Substitutions in a minibinder designed against the flagellar protein FliT from Lactobacillaceae

Target sequence: MLSSAAISEIVDGLWLSVTSLLNETNRLKKHSRSQRDYDAVVAERVTPRLAALDELIDWLPTDRLSDAAQTRLAAIRQGMSQLKEDQHRQLDADLLKKRNLDREEGRISRHRRF

Starting binder sequence: MSDTEHAKIHMELLFDVAKNADSAKTFRQSLRAARRIAYFFFDDPEEVKALLESLIEEQREQLERYGVPPEEVFEEDA

Folding the sequences together gives this model.
């Protein structure tokens, strides 16, 4: 049987883990240069970790959580929902086009320094 | 995928969080959560200790940076 302190530590860890994945997916949404690259990184680094987190959240004895832990768990679940949405996110084609044009311009500018 | 496989994946994520932590609070919270998960989901406390010691070895710089004794992280809850 888990103590109240142990449950609190696990909830803190879940929050840190969800936040870490949200930050990573936000970087991917802003910086990926193709849908293929986005999907590949998500499949490798996000999808299996999201599944593990989902299982642990379902395992928690929610009837034993303090009010503070319940509030944190609600935030965790909200972040999980966003991550599940991001697993299958279609990137904006115009945004990808702009990123690739900006990359080419930056590469050309660096070459011309010589 | 078994409960132990999911626990292992989460522990690895928490150690990544600890490695990149920018505060002692975040560093301690991630390691304490990983410790708690390890002792709960794995059967043998001696194997858990060995696993945690191995993973903490990779965190030596962060332990020194934040002044965290490894014993604080490894010990089963008193």
């Amino acid at each position: 049987m888990l103590s109240s302190a142990a449950i609190s530590e696990i909830v803190d860890g879940l929050w840190l883990s969800v936040t870490s994945l949200l930050n990573e997916t936000n970087r991917l949404k802003k910086h990926s240069r193709s849908q293929r690259d986005y999907d590949a990184v998500v499949a490798e680094r996000v999808t299996p970790r999201l599944a593990a987190l989902d299982e642990l959240i379902d395992w928690l004895p929610t009837d034993r959580l303090s009010d503070a832990a319940q509030t944190r768990l609600a935030a965790i679940r909200q972040g999980m929902s966003q991550l599940k949405e991001d697993q299958h996110r279609q990137l904006d084609a115009d945004l990808l086009k702009k990123r690739n044009l900006d990359r080419e311009e930056g590469r050309i500018s660096r070459h011309r320094r010589f | 995928m078994s409960d132990t496989e999911h626990a292992k994946i989460h522990m690895e994520l928490l150690f990544d969080v600890a490695k990149n932590a920018d505060s002692a609070k975040t560093f301690r919270q991630s390691l304490r959560a990983a410790r708690r998960i390890a002792y709960f989901f794995f059967d043998d406390p001696e194997e858990v200790k060995a696993l945690l010691e191995s993973l903490i070895e990779e965190q030596r710089e962060q332990l020194e940076r934040y002044g965290v004794p490894p014993e604080e992280v490894f010990e089963e809850d008193a």

All structures and changes in binding described here come from computation, not from measurement.

Step 1 changes binder Asp16 to Gln and Ser30 to Asn in the starting design, the initial template. Asp16 forms a salt bridge with target Arg49, and Ser30 grazes target Leu16. Together the substitutions are expected to reduce affinity sharply. The variant cannot be placed reliably on the target. Loss of the charge pair is a plausible cause, although Asn30 may contribute.

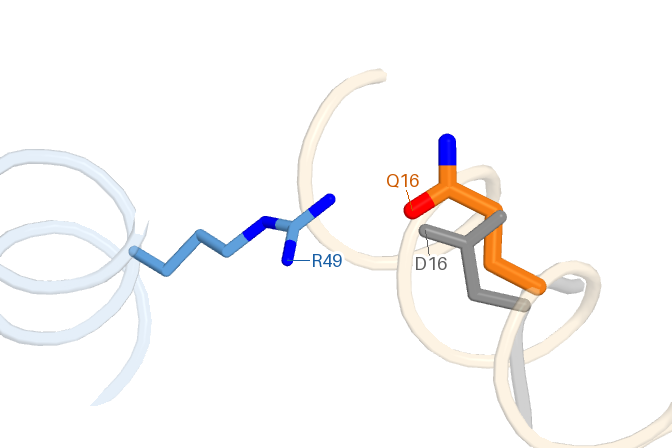
Asp16 to Gln near target Arg49, with the variant overlaid on the earlier pose, the old side chain gray, the new one orange and target residues blue. Dashes in these pictures mark polar contacts in a single prediction; a bond that most other predictions lack is treated as absent in the text.

Step 2 changes His6 to Ala in the binder's first helix, where the histidine rests against target Ala52 and Glu55. This is expected to enhance affinity, and the variant becomes the template. Ala6 keeps these contacts and adds target Leu56, while binder Met1 settles against target Ala51 and Ala52. A small side chain probably lets the helices sit closer.

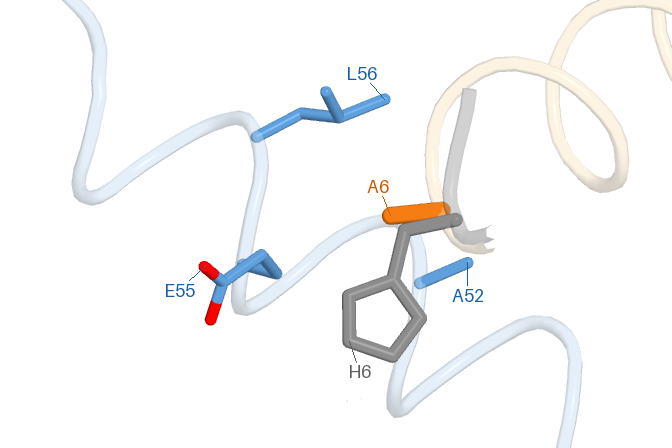
His6 to Ala, with target Ala52, Glu55 and Leu56.

Step 3 combines binder His10 to Tyr with Asp16 to Ile. His10 packs against target Leu14, Leu53 and Leu56 and hydrogen bonds to Ser17, while Asp16 pairs with target Arg49. A large reduction in affinity is expected, so the template stays. The binder shifts, and Tyr10 trades Ser17 and Leu53 for packing and backbone hydrogen bonds at target Ile10 and Gly13. Ile16 touches Arg49 but cannot balance its charge. Either the larger ring or the missing salt bridge could be responsible.

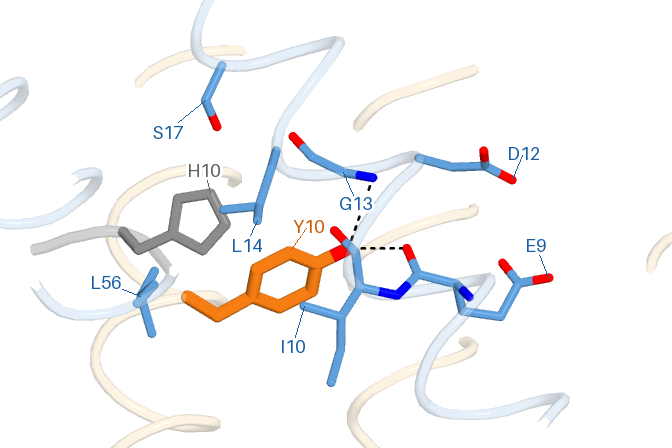
His10 to Tyr, with target residues including Ile10, Gly13, Leu14, Ser17 and Leu56.

In step 4, binder Ala33, a second-helix residue lightly touching target Glu9 and Gly13, changes to Gly. Affinity is expected to remain about the same, and Ala33 is retained. Glycine makes similarly faint contact, suggesting that the methyl group adds little.

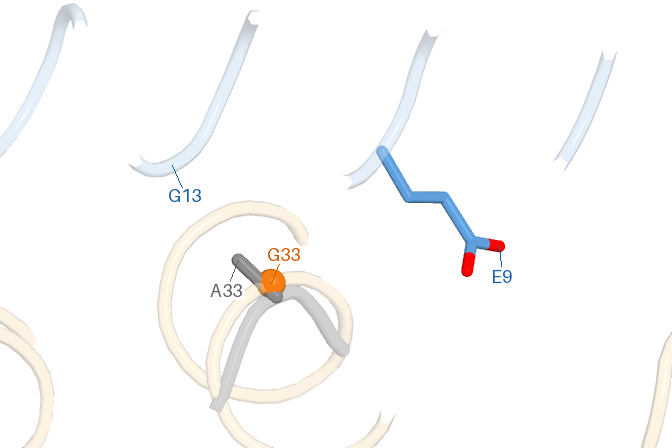
Ala33 to Gly, with target Glu9 and Gly13.

Step 5 changes binder Ala7 to Ser, at a position that just reaches target Leu56. The substitution is expected to reduce affinity and is dropped. Serine makes the same marginal contact, so the contacts offer no explanation, though its hydroxyl may suit a nonpolar neighbor poorly.

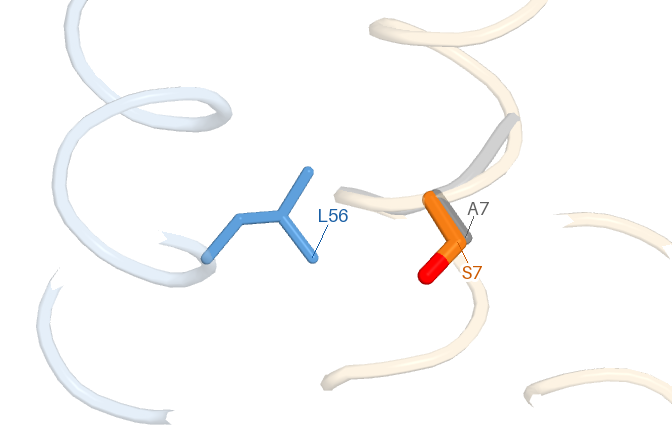
Ala7 to Ser, with target Leu56.

Step 6 changes binder Ala6 to Arg, where alanine fits against target Ala52, Glu55 and Leu56. Affinity is expected to fall steeply, and alanine stays. Arginine gains a salt bridge with Glu55 but loses Leu56, and binder Met1 leaves target Ala51 and Ala52. As with the original histidine, bulk appears to prevent close packing, at a cost the salt bridge does not repay.

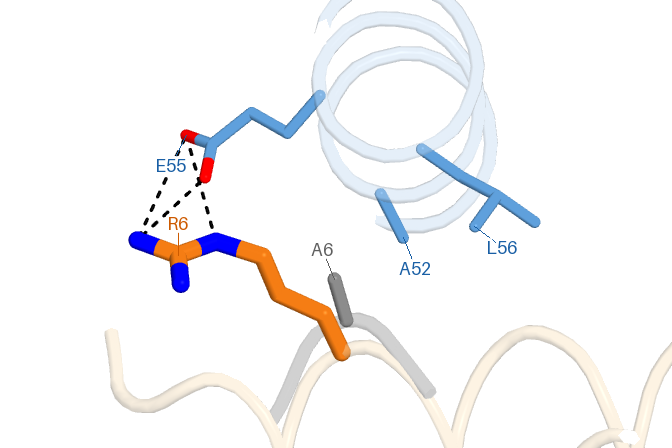
Ala6 to Arg, with target Ala52, Glu55 and Leu56.

Step 7 changes Phe41 to Leu in the binder's second helix, where the ring lies against target Leu56 and Trp59. Reduced affinity is expected, leaving the template unchanged. Leucine loses Trp59 and only brushes Leu56, so it seems too small to span this hydrophobic patch.

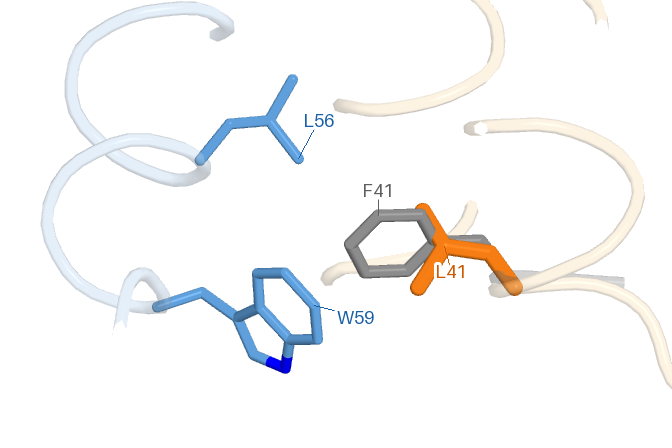
Phe41 to Leu, with target Leu56 and Trp59.

In step 8, binder Gln29, which hydrogen bonds to target Asp12, changes to Tyr. The expected affinity is essentially unchanged, and glutamine is kept. Tyrosine packs against Asp12 instead, which may offset the lost hydrogen bond.

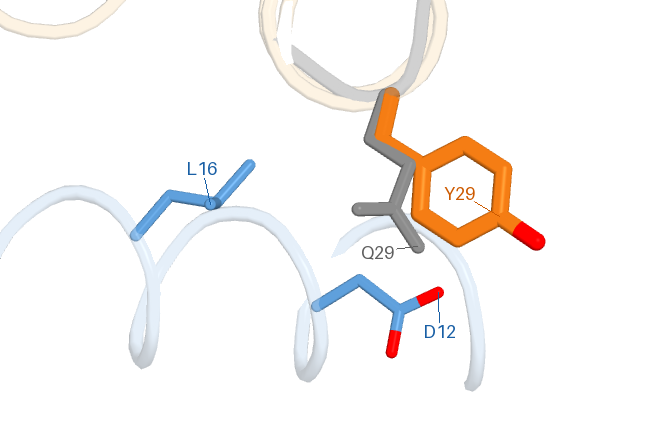
Gln29 to Tyr, with target Asp12 and Leu16.

Step 9 returns to the position beside target Leu56 and changes binder Ala7 to Leu. This is expected to reduce affinity, so Ala7 remains. Leucine finds no stable target contact, and binder Arg32 loses its salt bridge with target Glu9. With serine also disfavored, the site may prefer a side chain that is both small and nonpolar.

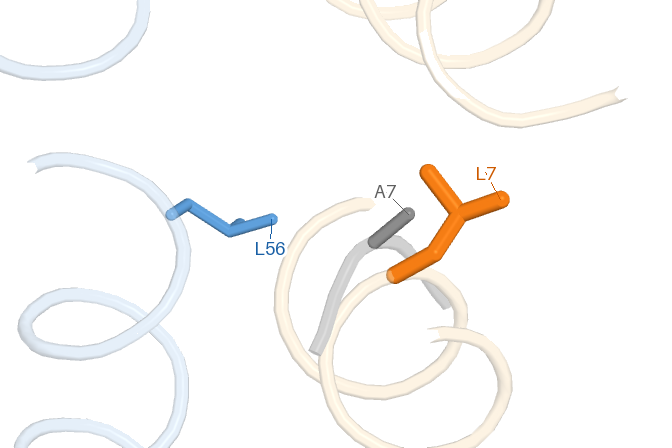
Ala7 to Leu, with target Leu56.

Step 10 changes binder Phe41 to Trp, enlarging the ring that meets target Leu56 and Trp59. Affinity is expected to decline, and the variant is set aside. Tryptophan touches the same residues, so no lost contact accounts for the result. Phenylalanine may simply match the available space better than either leucine or tryptophan.

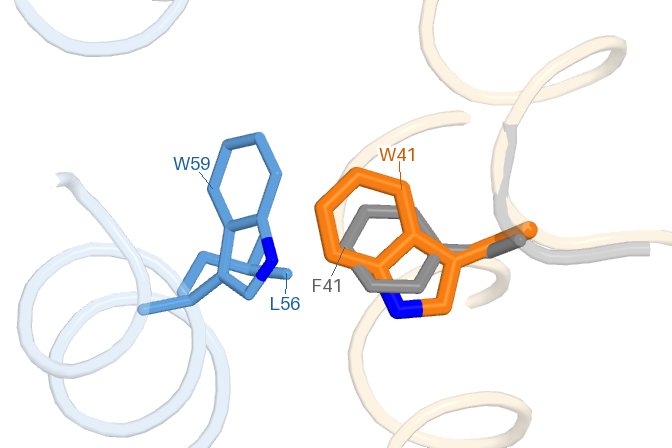
Phe41 to Trp, with target Leu56 and Trp59.

Step 11 changes binder Arg36 to Glu. The arginine lies along target Ala6, Glu9 and Ile10 and forms a salt bridge with Glu9. The charge reversal is expected to reduce affinity and is not adopted. Glutamate preserves the packing, but its own position and binder Arg32 and Arg35 all lose their salt bridges with Glu9, and binder Gln29 releases target Asp12. An acid facing Glu9 probably unsettles the whole polar network.

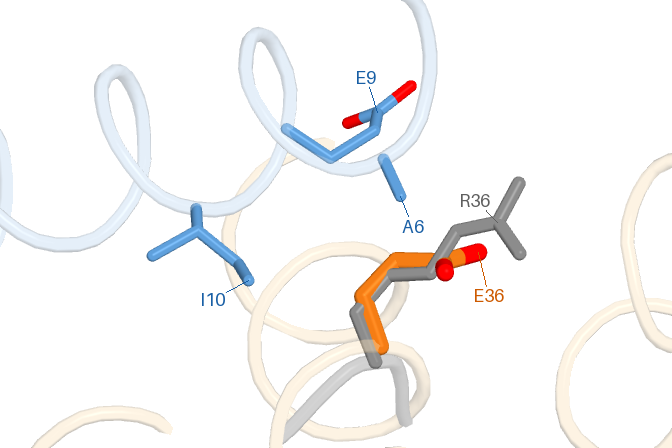
Arg36 to Glu, with target Ala6, Glu9 and Ile10.

In step 12, binder Leu14, which packs against target Gly13, changes to Gln. A marked reduction in affinity is expected, and leucine is retained. Glutamine adds hydrogen bonds to the Gly13 backbone and target Ser17, while the bond from binder Gln29 to target Asp12 disappears. The new bonds may not compensate for stripping water from an amide and giving up a hydrophobic side chain.

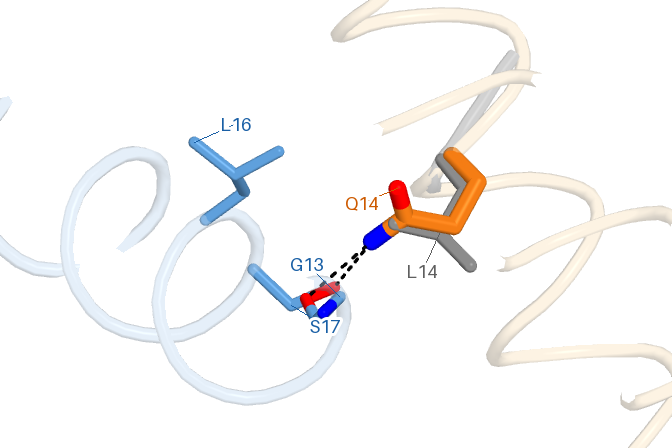
Leu14 to Gln, with target Gly13, Leu16 and Ser17.

Step 13 pairs binder Ala7 to Ser with Phe41 to Tyr. Ala7 skims target Leu56, and Phe41 contacts target Leu56 and Trp59. The pair is expected to reduce affinity greatly, and neither is kept. Tyr41 retains the ring's contacts and Ser7 edges toward Trp59, but binder Phe40 loses Trp59. Since Ser7 alone carries a smaller predicted penalty, a second hydroxyl at this nonpolar patch probably adds to the cost.

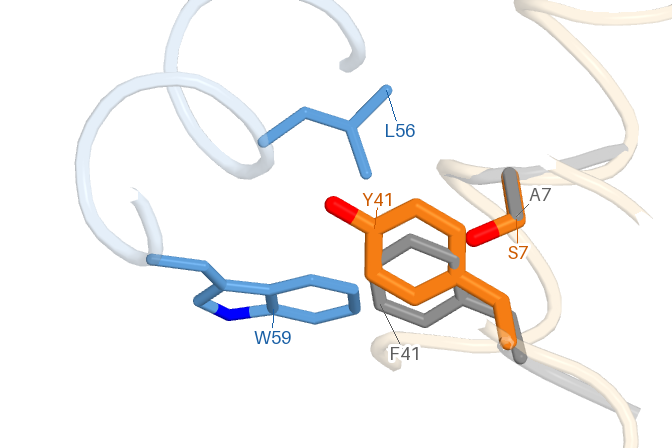
Phe41 to Tyr and Ala7 to Ser, with target Leu56 and Trp59.

Step 14 combines binder Thr4 to Arg with Arg36 to Gly. Thr4 has no lasting target contact, whereas Arg36 engages target Ala6, Glu9 and Ile10. Expected affinity drops substantially, and the template stands. Arg4 also makes no steady contact, and Gly36 keeps only a slight touch on Ile10. Removing Arg36 is the likelier cause, though this step cannot separate the two.

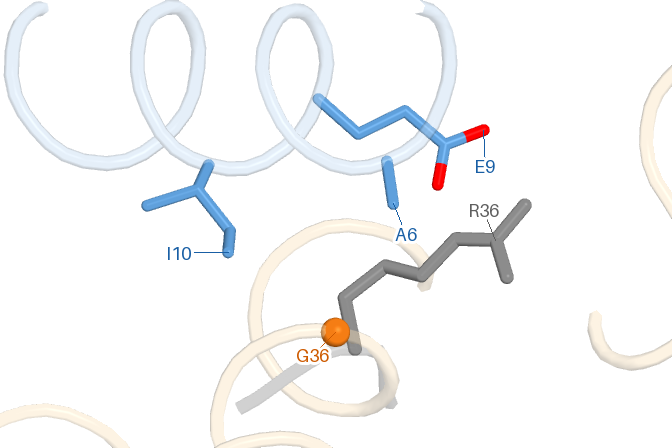
Arg36 to Gly, with target Ala6, Glu9 and Ile10.

Step 15 changes Asp77 to Pro in the binder's C-terminal loop, where the aspartate has no consistent target contact. Enhanced affinity is expected, and this variant becomes the template. Proline likewise stays off the target, while binder Gln29 gains packing against target Asp12. The contacts explain little, but proline may stiffen the tail or remove a charge that strays near target Glu9 in some variants.

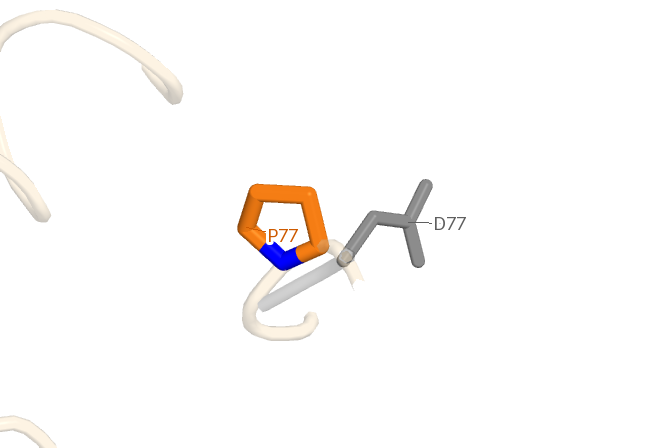
Asp77 to Pro, with no target residue near enough to be drawn.

Step 16 changes binder Arg36 to Gly on its own, removing the side chain that meets target Ala6, Glu9 and Ile10. This is expected to reduce affinity severely, and arginine stays. Gly36 scarcely reaches Ile10, binder Arg32 loses Glu9, and binder Gln29 loses target Asp12, although the tail picks up target Ser3 and Ala6. The larger predicted penalty than with glutamate suggests that packing and helix stability matter here alongside charge.

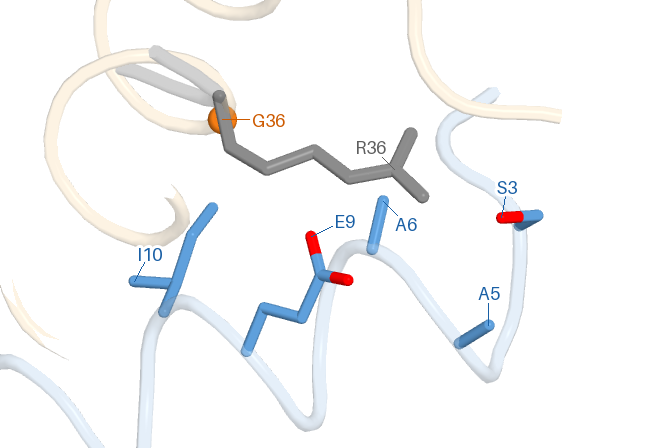
Arg36 to Gly, with target Ser3, Ala5, Ala6, Glu9 and Ile10.

Step 17 combines binder Phe40 to Leu with Ala78 to Gln. Phe40 sits against target Leu2 and Trp59, and Ala78 has no regular target contact. The pair is expected to enhance affinity, and both enter the template. Leu40 keeps Leu2 and exchanges Trp59 for target Ile10, while Gln78 makes no steady contact. Leucine may fit these aliphatic neighbors better, but neither substitution can be credited alone.

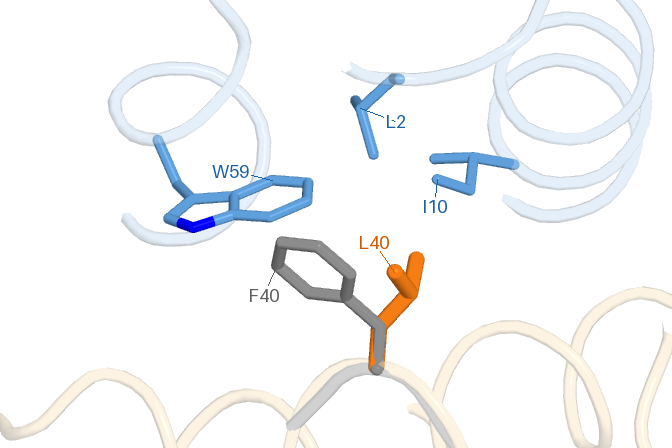
Phe40 to Leu, with target Leu2, Ile10 and Trp59.

Step 18 changes binder Leu40 to Ala, shortening the side chain that touches target Leu2 and Ile10. Little change in affinity is expected, and Leu40 is retained. Alanine contacts target Trp59 instead, which suggests that leucine's particular contacts are dispensable.

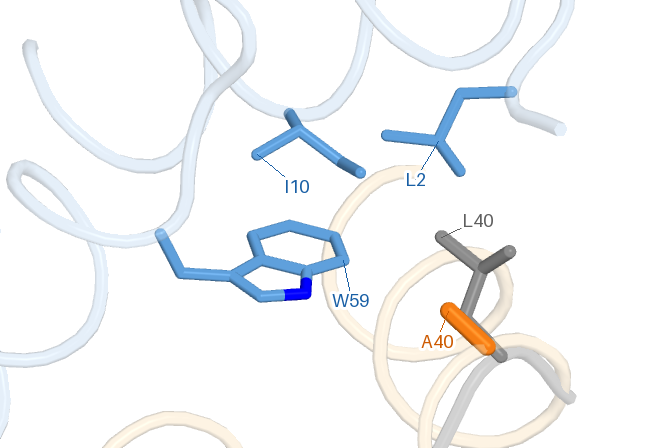
Leu40 to Ala, with target Leu2, Ile10 and Trp59.

The best design is the template from step 17, carrying His6 to Ala, Phe40 to Leu, Asp77 to Pro and Ala78 to Gln. Its interface is modelled with confidence, and its affinity is expected to be much higher than that of the starting design.

Final binder sequence: MSDTEAAKIHMELLFDVAKNADSAKTFRQSLRAARRIAYLFFDDPEEVKALLESLIEEQREQLERYGVPPEEVFEEPQ

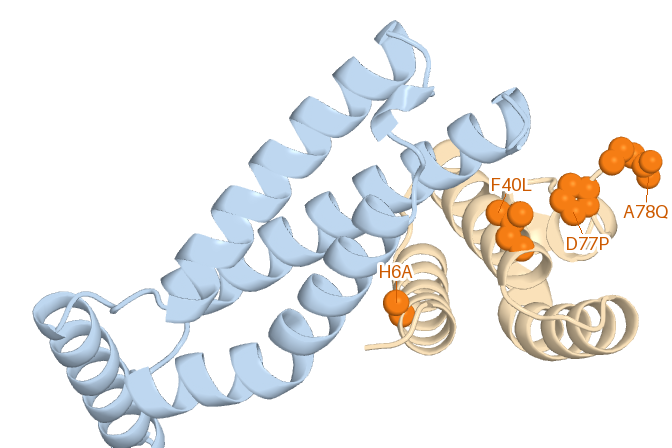
The final complex, with the target pale blue, the binder pale orange and side chains that differ from the start as orange spheres.

On the binder's first helix, the predictions favor alanine at positions 6 and 7, near target Leu56, and leucine at position 14, against target Gly13. They also support keeping binder His10, among the target's leucines and Ser17, and Asp16, opposite target Arg49, although both were changed only in paired substitutions. On the second helix they favor Arg36, which joins binder Arg32 and Arg35 around target Glu9, and Phe41 against target Leu56 and Trp59. Binder positions 29, 33 and 40 appear more tolerant, and proline is preferred to aspartate at 77. The predictions argue against bulk at binder positions 6 and 7, polar groups at 7 and 14, an acid or glycine at 36, and a smaller or larger side chain at 41, even where a substitution adds a hydrogen bond or salt bridge.